# Side-chain chemistry of a minibinder for gluconokinase

The target is gluconokinase from Alphaproteobacteria: MRDLVIVMGVAGSGKTTVGAGLAEAAGWPFVEADAFHPDANREKMASGTPLTDEDRAGWISAITAHVAQSDAPRMVLACSALTRFVQARLVRDSGRVCRFVWLDVPADALRARMASRAGHFMPVSLLDSQLAALDVPDSAERINAMRPVSELVQMLQEALPSPDPA

The starting design is a helical minibinder of 90 residues: MKYLTAEEQRELLKQFPEFIKAVREFLREEFAGFKLSEEDEKELEKAIDKFIEGTFQLFANLLAGDISLDEFDEIFEQRLDRLKAEFKKQ

Here is the predicted structure of the unmutated complex.
């Protein structure tokens, strides 16, 4: 049984940095979910138009098609994966045992990481309500993402089960 | 987070008066040097309302993970530039 380690979190949580670091430390393939948006989704995102679940289904299909091309015993995916729809589709279609890792970042730390005009206008109460309402999988390994990346990678290597042997 | 209709977003936006105030104050500063007719000022007020709604949607997209912080900033600045161009010396 091959697995897919999904490093998830909101924008600014560090999921790509942690995911890439974890993959590099053990030599596992790394996948950046954002690279797999169809052109139509990229156009919607650039215009500020919200994606629908149908738009996300096409995105997940592209990711799982890429994952299917590898026989590696473990792959690492950096993906926001913030809704049950996305999570369920990854579980259904990846062909792998999905292991969710949630990067916990307090709302004030997320806002502080914004250095742009966006940070000036961030609706703090919206950010708080969104973090409280997230559908984090019950099985997710929760990691305090305020620690240095090297420590997070080591913690994940110790917390995650070994990939299934041949 | 569920995908919301425009009407649902407008209702949700009413729960964030601090956000509405902050964006409106920012836009007043950005347009402070513009010399607008009374008719253009009325049209600007409507455009400001739409800009606030659109900015709220961009934050919703950011928090849903659909866009990055860099993408948020790029789109926000493009929308601001387009708004300013509509009213610049016209």
């Amino acid at each position: 049984m091959r697995d897919l380690v999904i490093v998830m979190g909101v924008a600014g949580s560090g999921k790509t940095t942690v995911g890439a670091g974890l993959a590099e430390a053990a030599g596992w393939p790394f996948v950046e979910a954002d690279a797999f948006h169809p052109d139509a989704n990229r156009e919607k995102m650039a215009s500020g138009t919200p994606l629908t679940d149908e738009d996300r289904a096409g995105w997940i299909s592209a990711i799982t098609a890429h994952v299917a091309q590898s026989d590696a015993p473990r792959m690492v995916l950096a993906c926001s994966a913030l809704t049950r729809f996305v999570q369920a589709r990854l579980v259904r279609d990846s062909g792998r045992v999905c292991r969710f890792v949630w990067l916990d970042v307090p709302a004030d730390a997320l806002r502080a990481r914004m250095a742009s005009r966006a940070g000036h206008f961030m609706p703090v109460s919206l950010l708080d309500s969104q973090l409280a309402a997230l559908d984090v999988p019950d099985s997710a390994e929760r990691i305090n993402a305020m620690r240095p990346v090297s420590e997070l990678v080591q913690m994940l290597q110790e917390a995650l089960p070994s990939p299934d042997p041949a | 987070m569920k995908y919301l209709t425009a009407e649902e977003q407008r209702e949700l936006l009413k729960q964030f008066p601090e956000f509405i105030k902050a964006v409106r104050e920012f836009l007043r500063e950005e347009f402070a040097g513009f010399k607008l007719s009374e008719e253009d000022e009325k049209e600007l007020e409507k455009a400001i309302d739409k800009f606030i709604e659109g900015t709220f949607q961009l934050f919703a997209n950011l928090l849903a993970g659909d866009i990055s912080l860099d993408e948020f900033d790029e789109i926000f600045e493009q929308r601001l530039d387009r708004l300013k161009a509509e009213f610049k010396k016209q």

On one side of the site, a target loop carrying Arg117, Phe121, Met122 and Pro123 leads into a helix bearing Leu126. On the other lie the target's Met45, Ala46 and Pro50, along with the charged Asp34 and Arg56. The binder meets these surfaces mainly with helices 2, 3 and 4 and the loop joining the last two.

All structures and binding outcomes described here come from computational prediction, and none has been measured. Each design makes one substitution in the parent, meaning the best design so far, and is compared with it.

## The contact faces of helices 3 and 4

What does F59I do in binder helix 3, where Phe59 rests against the target's Ala118 and Met122?

Prediction: The modelled interface improves greatly, and F59I is carried forward. Ile59 keeps the contact with target Met122 and gives up Ala118. Since the smaller residue does better while touching less, the aromatic ring may be too bulky or rigid for the surrounding surfaces to settle together.

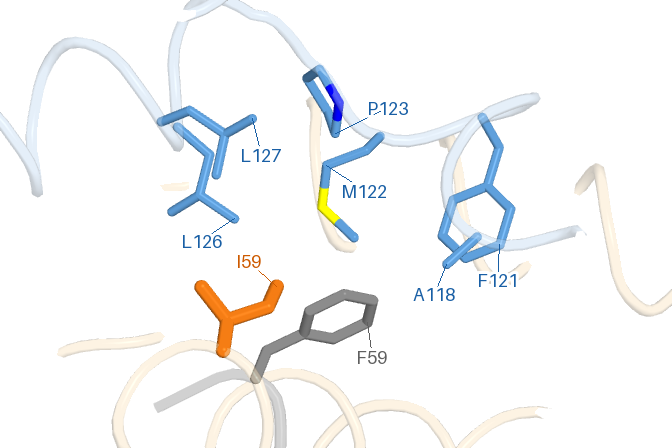
F59I near target Ala118, Phe121, Met122 and Leu126, with the old side chain in gray, the new one in orange and target residues in blue. The close-ups each come from a single predicted structure, whose polar contacts are dashed; some don't hold up in repeat predictions, and the text doesn't count them.

Glu71, in binder helix 4, has no consistent partner on the target. What follows from E71L?

Prediction: Predicted binding is much stronger, and this design becomes the parent. Leu71 lies against target Asp34. Elsewhere, binder Tyr3 trades a hydrogen bond to target Arg56 for one to Thr83, and binder Ala6 meets target Pro50. Leucine probably relieves repulsion between two carboxylates while supplying a surface that fits against the target.

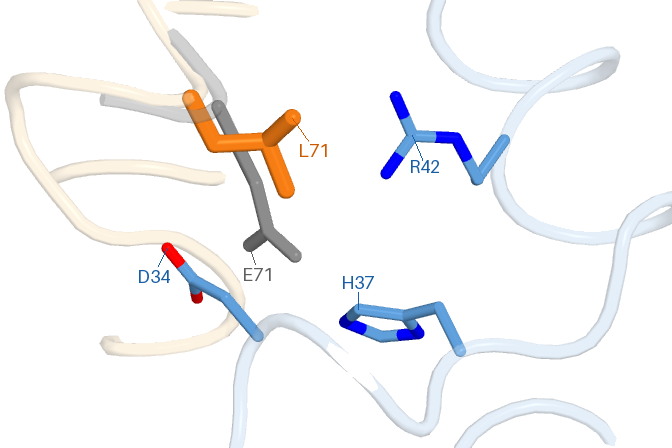
E71L beside target Asp34, His37 and Arg42, with the old binder overlaid on the new pose.

Gln57, in binder helix 3, touches the target loop at Gly48 and Pro50. How does Q57F compare?

Prediction: The design scores above its parent and replaces it. Phe57 sits against target Pro50, while binder Tyr3 and Leu58 gain contacts with target Phe85 and Met45, respectively. Aromatic rings often pair well with proline, which may outweigh the loss of a hydrogen bond from binder Arg79 to the backbone of target Ala46.

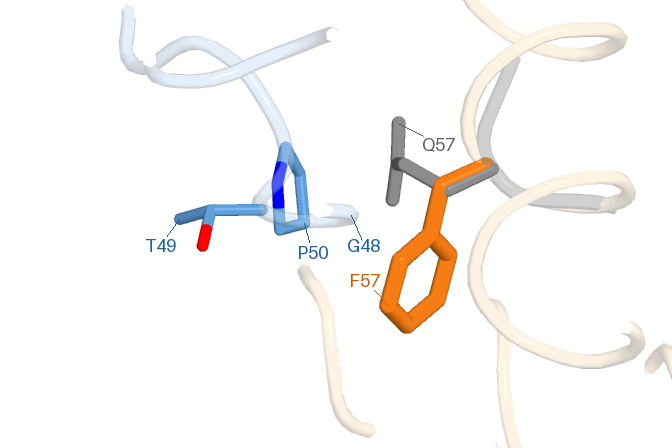
Q57F beside target Gly48, Thr49 and Pro50.

## The binder's loops and the adjoining helix ends

Phe16, in the loop after binder helix 1, contacts target Pro123 and Leu126. What happens with the more polar ring of F16H?

Prediction: The design scores about level with the parent, which is retained. His16 reaches the same target residues, suggesting that this contact does not need a strongly hydrophobic ring.

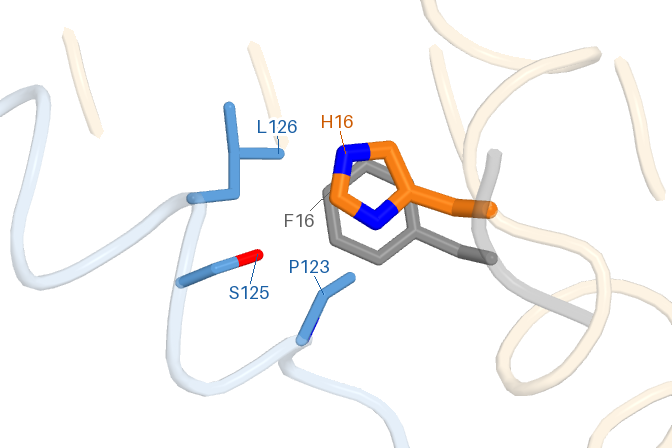
F16H near target Pro123, Ser125 and Leu126.

Gly65, in the loop between binder helices 3 and 4, only grazes target Trp59, Ser80 and Leu82. What does G65Y do?

Prediction: By the model, this design is far less likely to bind, so glycine stays. Tyr65 makes only a glancing contact with target Trp59. Contacts also shift at binder Asn61 and Asp66, but the same shifts accompany F16H without penalty. More plausibly, the turn lacks room for a large ring or needs a backbone shape that glycine adopts easily.

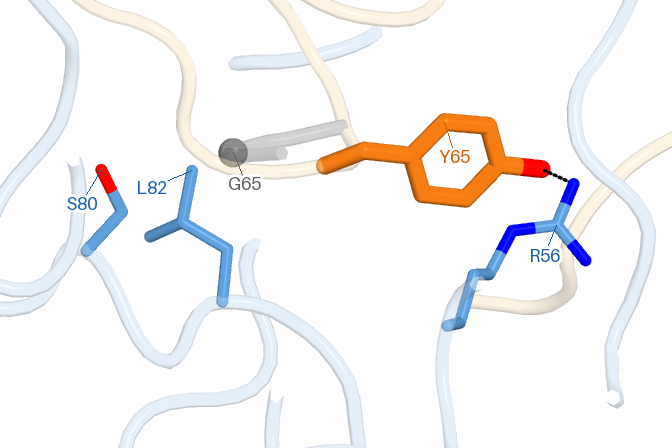
G65Y with target Arg56, Ser80 and Leu82.

Ala64 ends binder helix 3 and lightly brushes target Leu82 and Thr83. How does adding a charge with A64E play out?

Prediction: Predicted binding is essentially unchanged, and the parent keeps alanine. Glu64 forms a salt bridge with target Arg56. The attraction may be offset by the cost of drawing charged groups out of water.

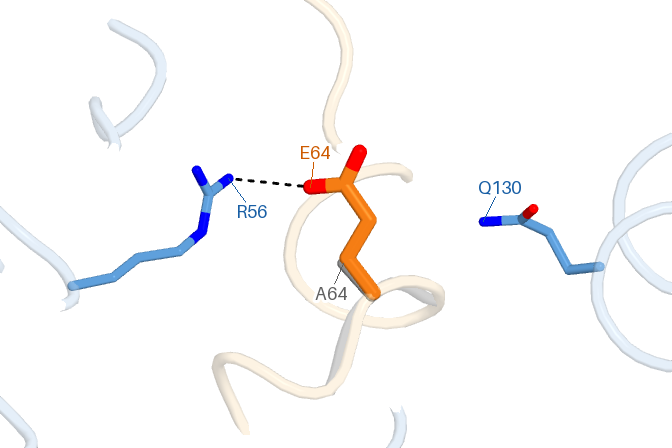
A64E with target Arg56 and Gln130.

Binder Phe16 lies against target Pro123 and Leu126. What comes of giving its ring a hydroxyl group with F16Y?

Prediction: The substitution is predicted to be tolerated, though it is not adopted. Tyr16 preserves both contacts, and its hydroxyl finds no steady hydrogen-bond partner on the target.

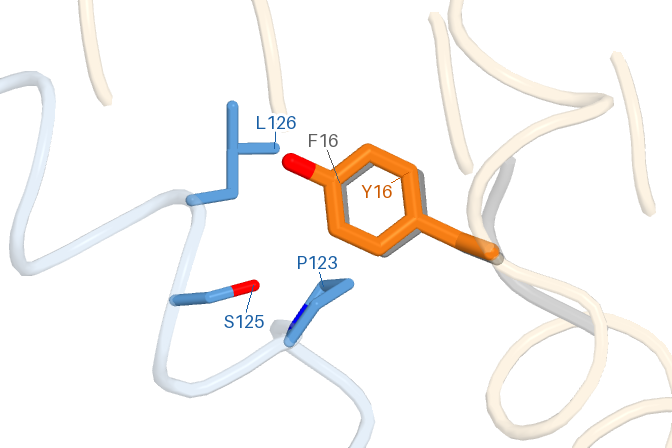
F16Y beside target Pro123, Ser125 and Leu126.

What if F16L replaces the same binder ring, next to target Pro123 and Leu126, with an aliphatic side chain?

Prediction: The model finds little difference, so Phe16 remains. Leu16 holds on to target Pro123 but loses Leu126. Aromatic character appears to be optional at this position.

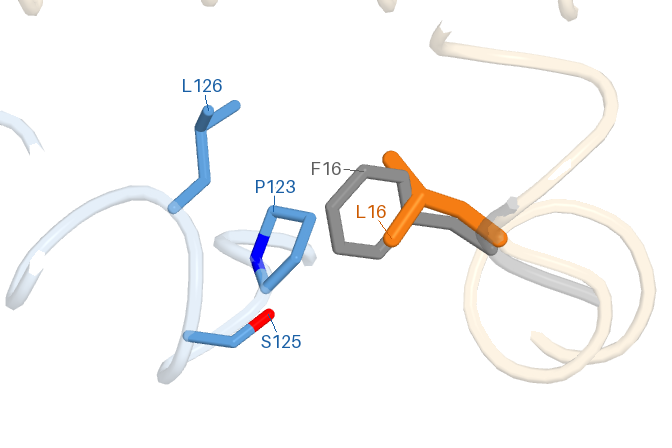
F16L with target Pro123, Ser125 and Leu126.

Leu63, near the end of binder helix 3, nestles among target Met122, Leu126, Leu127 and Gln130. What is the effect of L63A?

Prediction: The design is about as likely to bind as the parent, by the model, and is not carried forward. Ala63 loses the side-chain packing, but its backbone hydrogen-bonds to target Gln130, and binder Ile59 gains a contact with target Phe121. These interactions may compensate for the missing leucine.

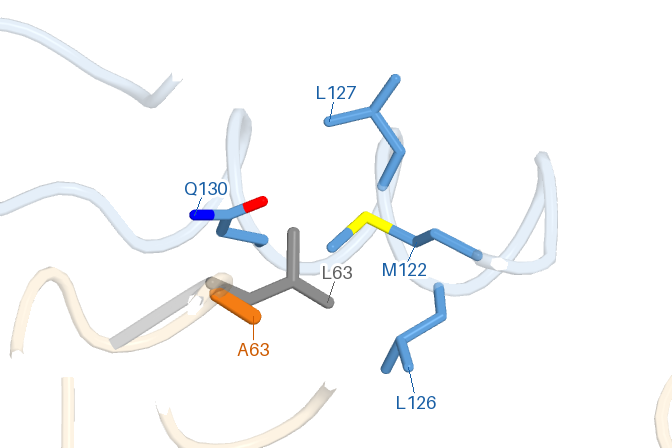
L63A among target Met122, Leu126, Leu127 and Gln130.

At the start of binder helix 4, Leu69 touches target Met114 and Arg117. How does L69Y fare?

Prediction: The modelled interface neither improves nor deteriorates appreciably, and leucine stays. Tyr69 keeps target Met114, leaves Arg117, and reaches Ala11, Gly12 and Ala118. Binder Phe72 and Asp73 make new contacts with target Arg117, while binder Asn61 and Asp66 lose some packing. The larger ring seems to redistribute contacts without a net benefit.

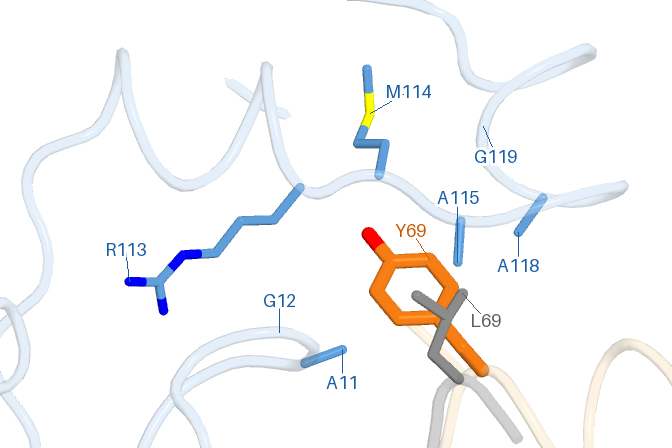
L69Y near target Ala11, Gly12, Met114 and Ala118.

## Around target Asp34 and the stretch from Ala118 to Leu126

In the parent, Leu71 of helix 4 rests on target Asp34. What happens with L71N, which is similar in size but polar?

Prediction: Predicted binding is weaker, so Leu71 is kept. Asn71 still contacts target Asp34 and even donates a hydrogen bond to it. That bond may not repay the cost of stripping water from the amide. Leucine outranks both glutamate and asparagine, which suggests that nonpolar character matters here in addition to the absence of a negative charge.

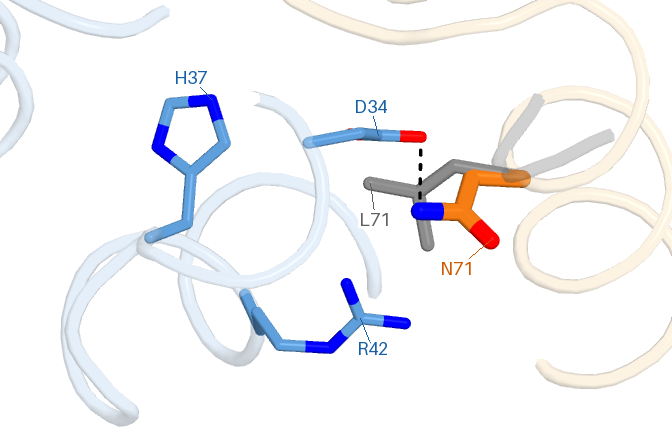
L71N beside target Asp34, His37 and Arg42.

How does F16V, which puts a short branched side chain in the binder loop, compare with phenylalanine against target Pro123 and Leu126?

Prediction: The two score about the same, and the parent stands. Val16 touches only target Pro123, while binder Leu12 takes up contact with target Leu126. Together with histidine, tyrosine and leucine, this points to a position with loose requirements for size and shape.

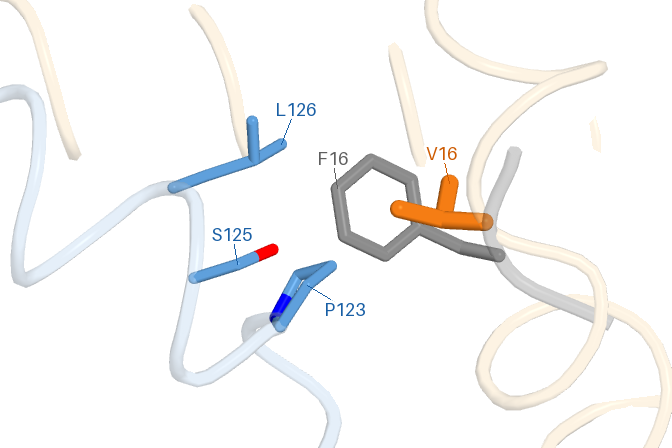
F16V near target Pro123, Ser125 and Leu126.

Phe72, in binder helix 4, covers target Ala118 and Gly119. What does F72D do?

Prediction: The modelled interface deteriorates, and phenylalanine is retained. Asp72 has no lasting contact with the target, and binder Phe76 also loses target Ala118. Alanine and glycine leave a shallow surface that a broad ring can cover, whereas a short, charged side chain probably favors water.

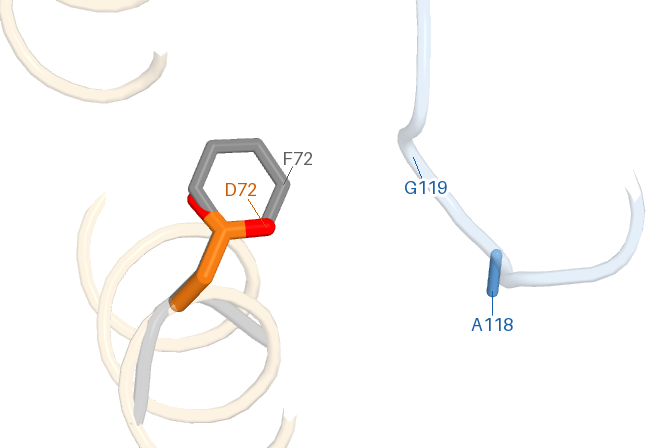
F72D next to target Ala118 and Gly119.

## Polar residues between helices 3 and 4

Binder Asp66 forms a salt bridge with target Arg56, leans on that residue and Leu51, and hydrogen-bonds through its backbone to target His37. What follows from D66M?

Prediction: Computed binding holds roughly steady, and aspartate stays. Met66 keeps the backbone bond and lies along target Arg56 and Trp59, giving up Leu51 and the salt bridge. Nonpolar contact may stand in for the charge pair.

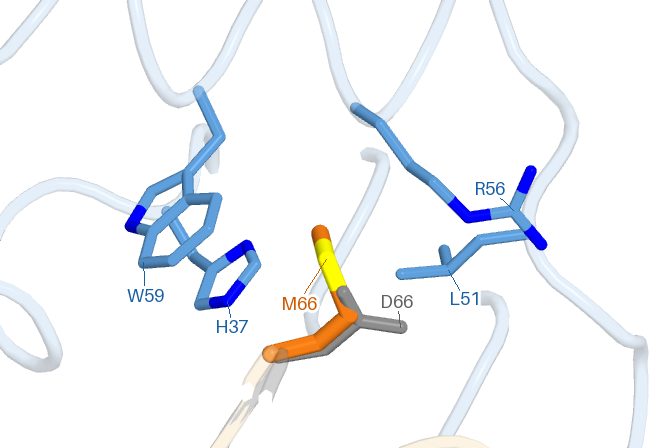
D66M among target His37, Leu51, Arg56 and Trp59.

In the same binder loop, Ser68 hydrogen-bonds to target Asp34 through both backbone and side chain. What is the effect of S68E?

Prediction: This substitution is predicted to be neutral and is not taken forward. Glu68 retains the backbone bond to target Asp34, contacts Ala11, forms a salt bridge with Lys15 and hydrogen-bonds to the backbone of Gly12. Losing serine's side-chain bond and desolvating a carboxylate may cancel these gains.

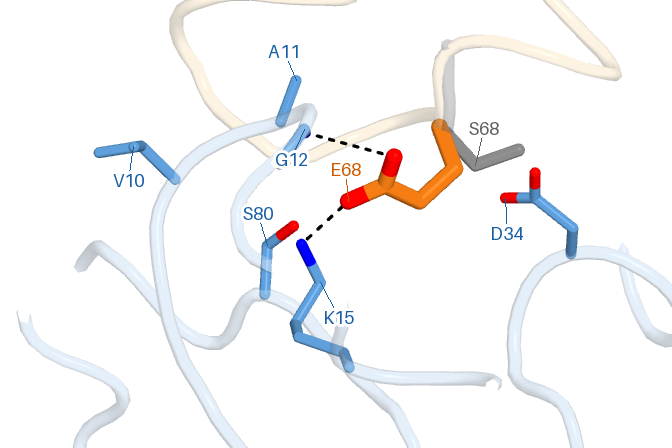
S68E with target Ala11, Gly12, Lys15 and Asp34.

## The binder's N-terminal region

Gln15, in binder helix 1, makes no regular contact with the target. How does Q15E compare?

Prediction: The design scores much like the parent, which is kept. Glu15 is no more engaged than glutamine, so the added charge probably stays in solvent.

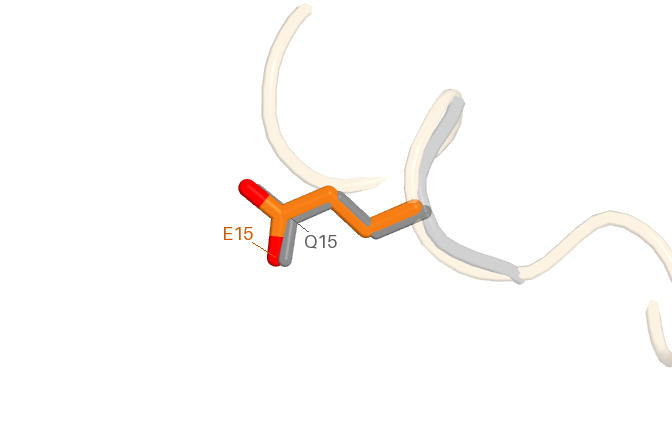
Q15E, with no target residue near enough to be shown.

Binder Met1 touches target Thr83 and Gln130, and its backbone hydrogen-bonds to target Asp135. What happens with M1S?

Prediction: By the model, binding is about equally likely, and Met1 remains. Ser1 keeps none of these contacts reliably. Chain ends are often mobile, which may explain why their interactions count for little here.

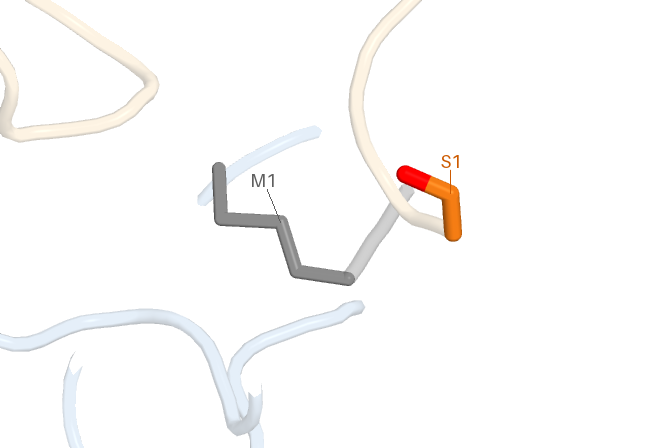
M1S, with the old binder overlaid on the new pose and no target residue close enough to draw.

## Helix 3 beside target Met122

The parent's Ile59 contacts target Met122. What does the longer, unbranched side chain of I59M do?

Prediction: Predicted binding is comparable, so isoleucine is kept. Met59 reaches target Ala118 and Phe121 as well as Met122, while some contacts elsewhere shift. Methionine touches Ala118 as the original phenylalanine does, so that contact is unlikely to be the ring's drawback. Its bulk and rigidity remain the likelier explanation.

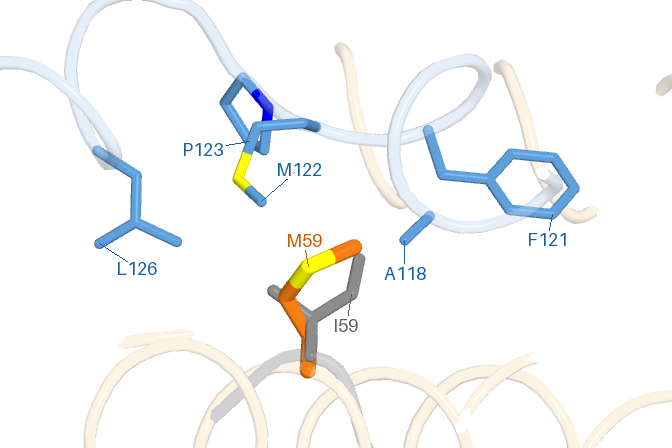
I59M near target Ala118, Phe121, Met122 and Leu126.

## The whole interface

The best design carries F59I, E71L and Q57F. It scores far above the starting design, and its interface is predicted with confidence.

Its sequence is: MKYLTAEEQRELLKQFPEFIKAVREFLREEFAGFKLSEEDEKELEKAIDKFIEGTFFLIANLLAGDISLDLFDEIFEQRLDRLKAEFKKQ

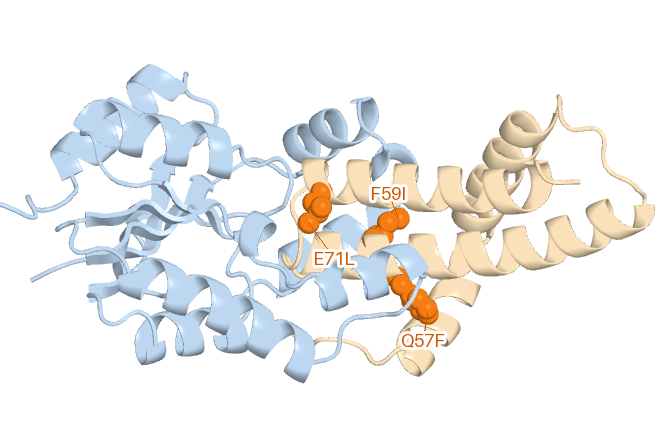
The final complex, with the target in pale blue, the binder in pale orange and the side chains that differ from the start as orange spheres.

The predictions favor well-fitted nonpolar side chains on binder helices 3 and 4. Position 59 suits an aliphatic residue, isoleucine or methionine, against target Met122. Position 71 does best with leucine, even though its target neighbor is the acidic Asp34. Phenylalanine is favored at position 57 against target Pro50, and at position 72 over target Ala118 and Gly119. Binder Phe19, Ala22, Val23, Phe26 and Phe76 also surround target Phe121 in the model, although no substitution tests them.

Binder positions 1, 15, 16, 63, 64, 66, 68 and 69 accept the substitutions tried with little predicted effect, even when a salt bridge is made or broken. The choices to avoid in the binder, according to the predictions, are phenylalanine at 59, tyrosine in place of Gly65, an acidic or polar residue such as glutamate or asparagine at 71, and aspartate in place of the ring at 72.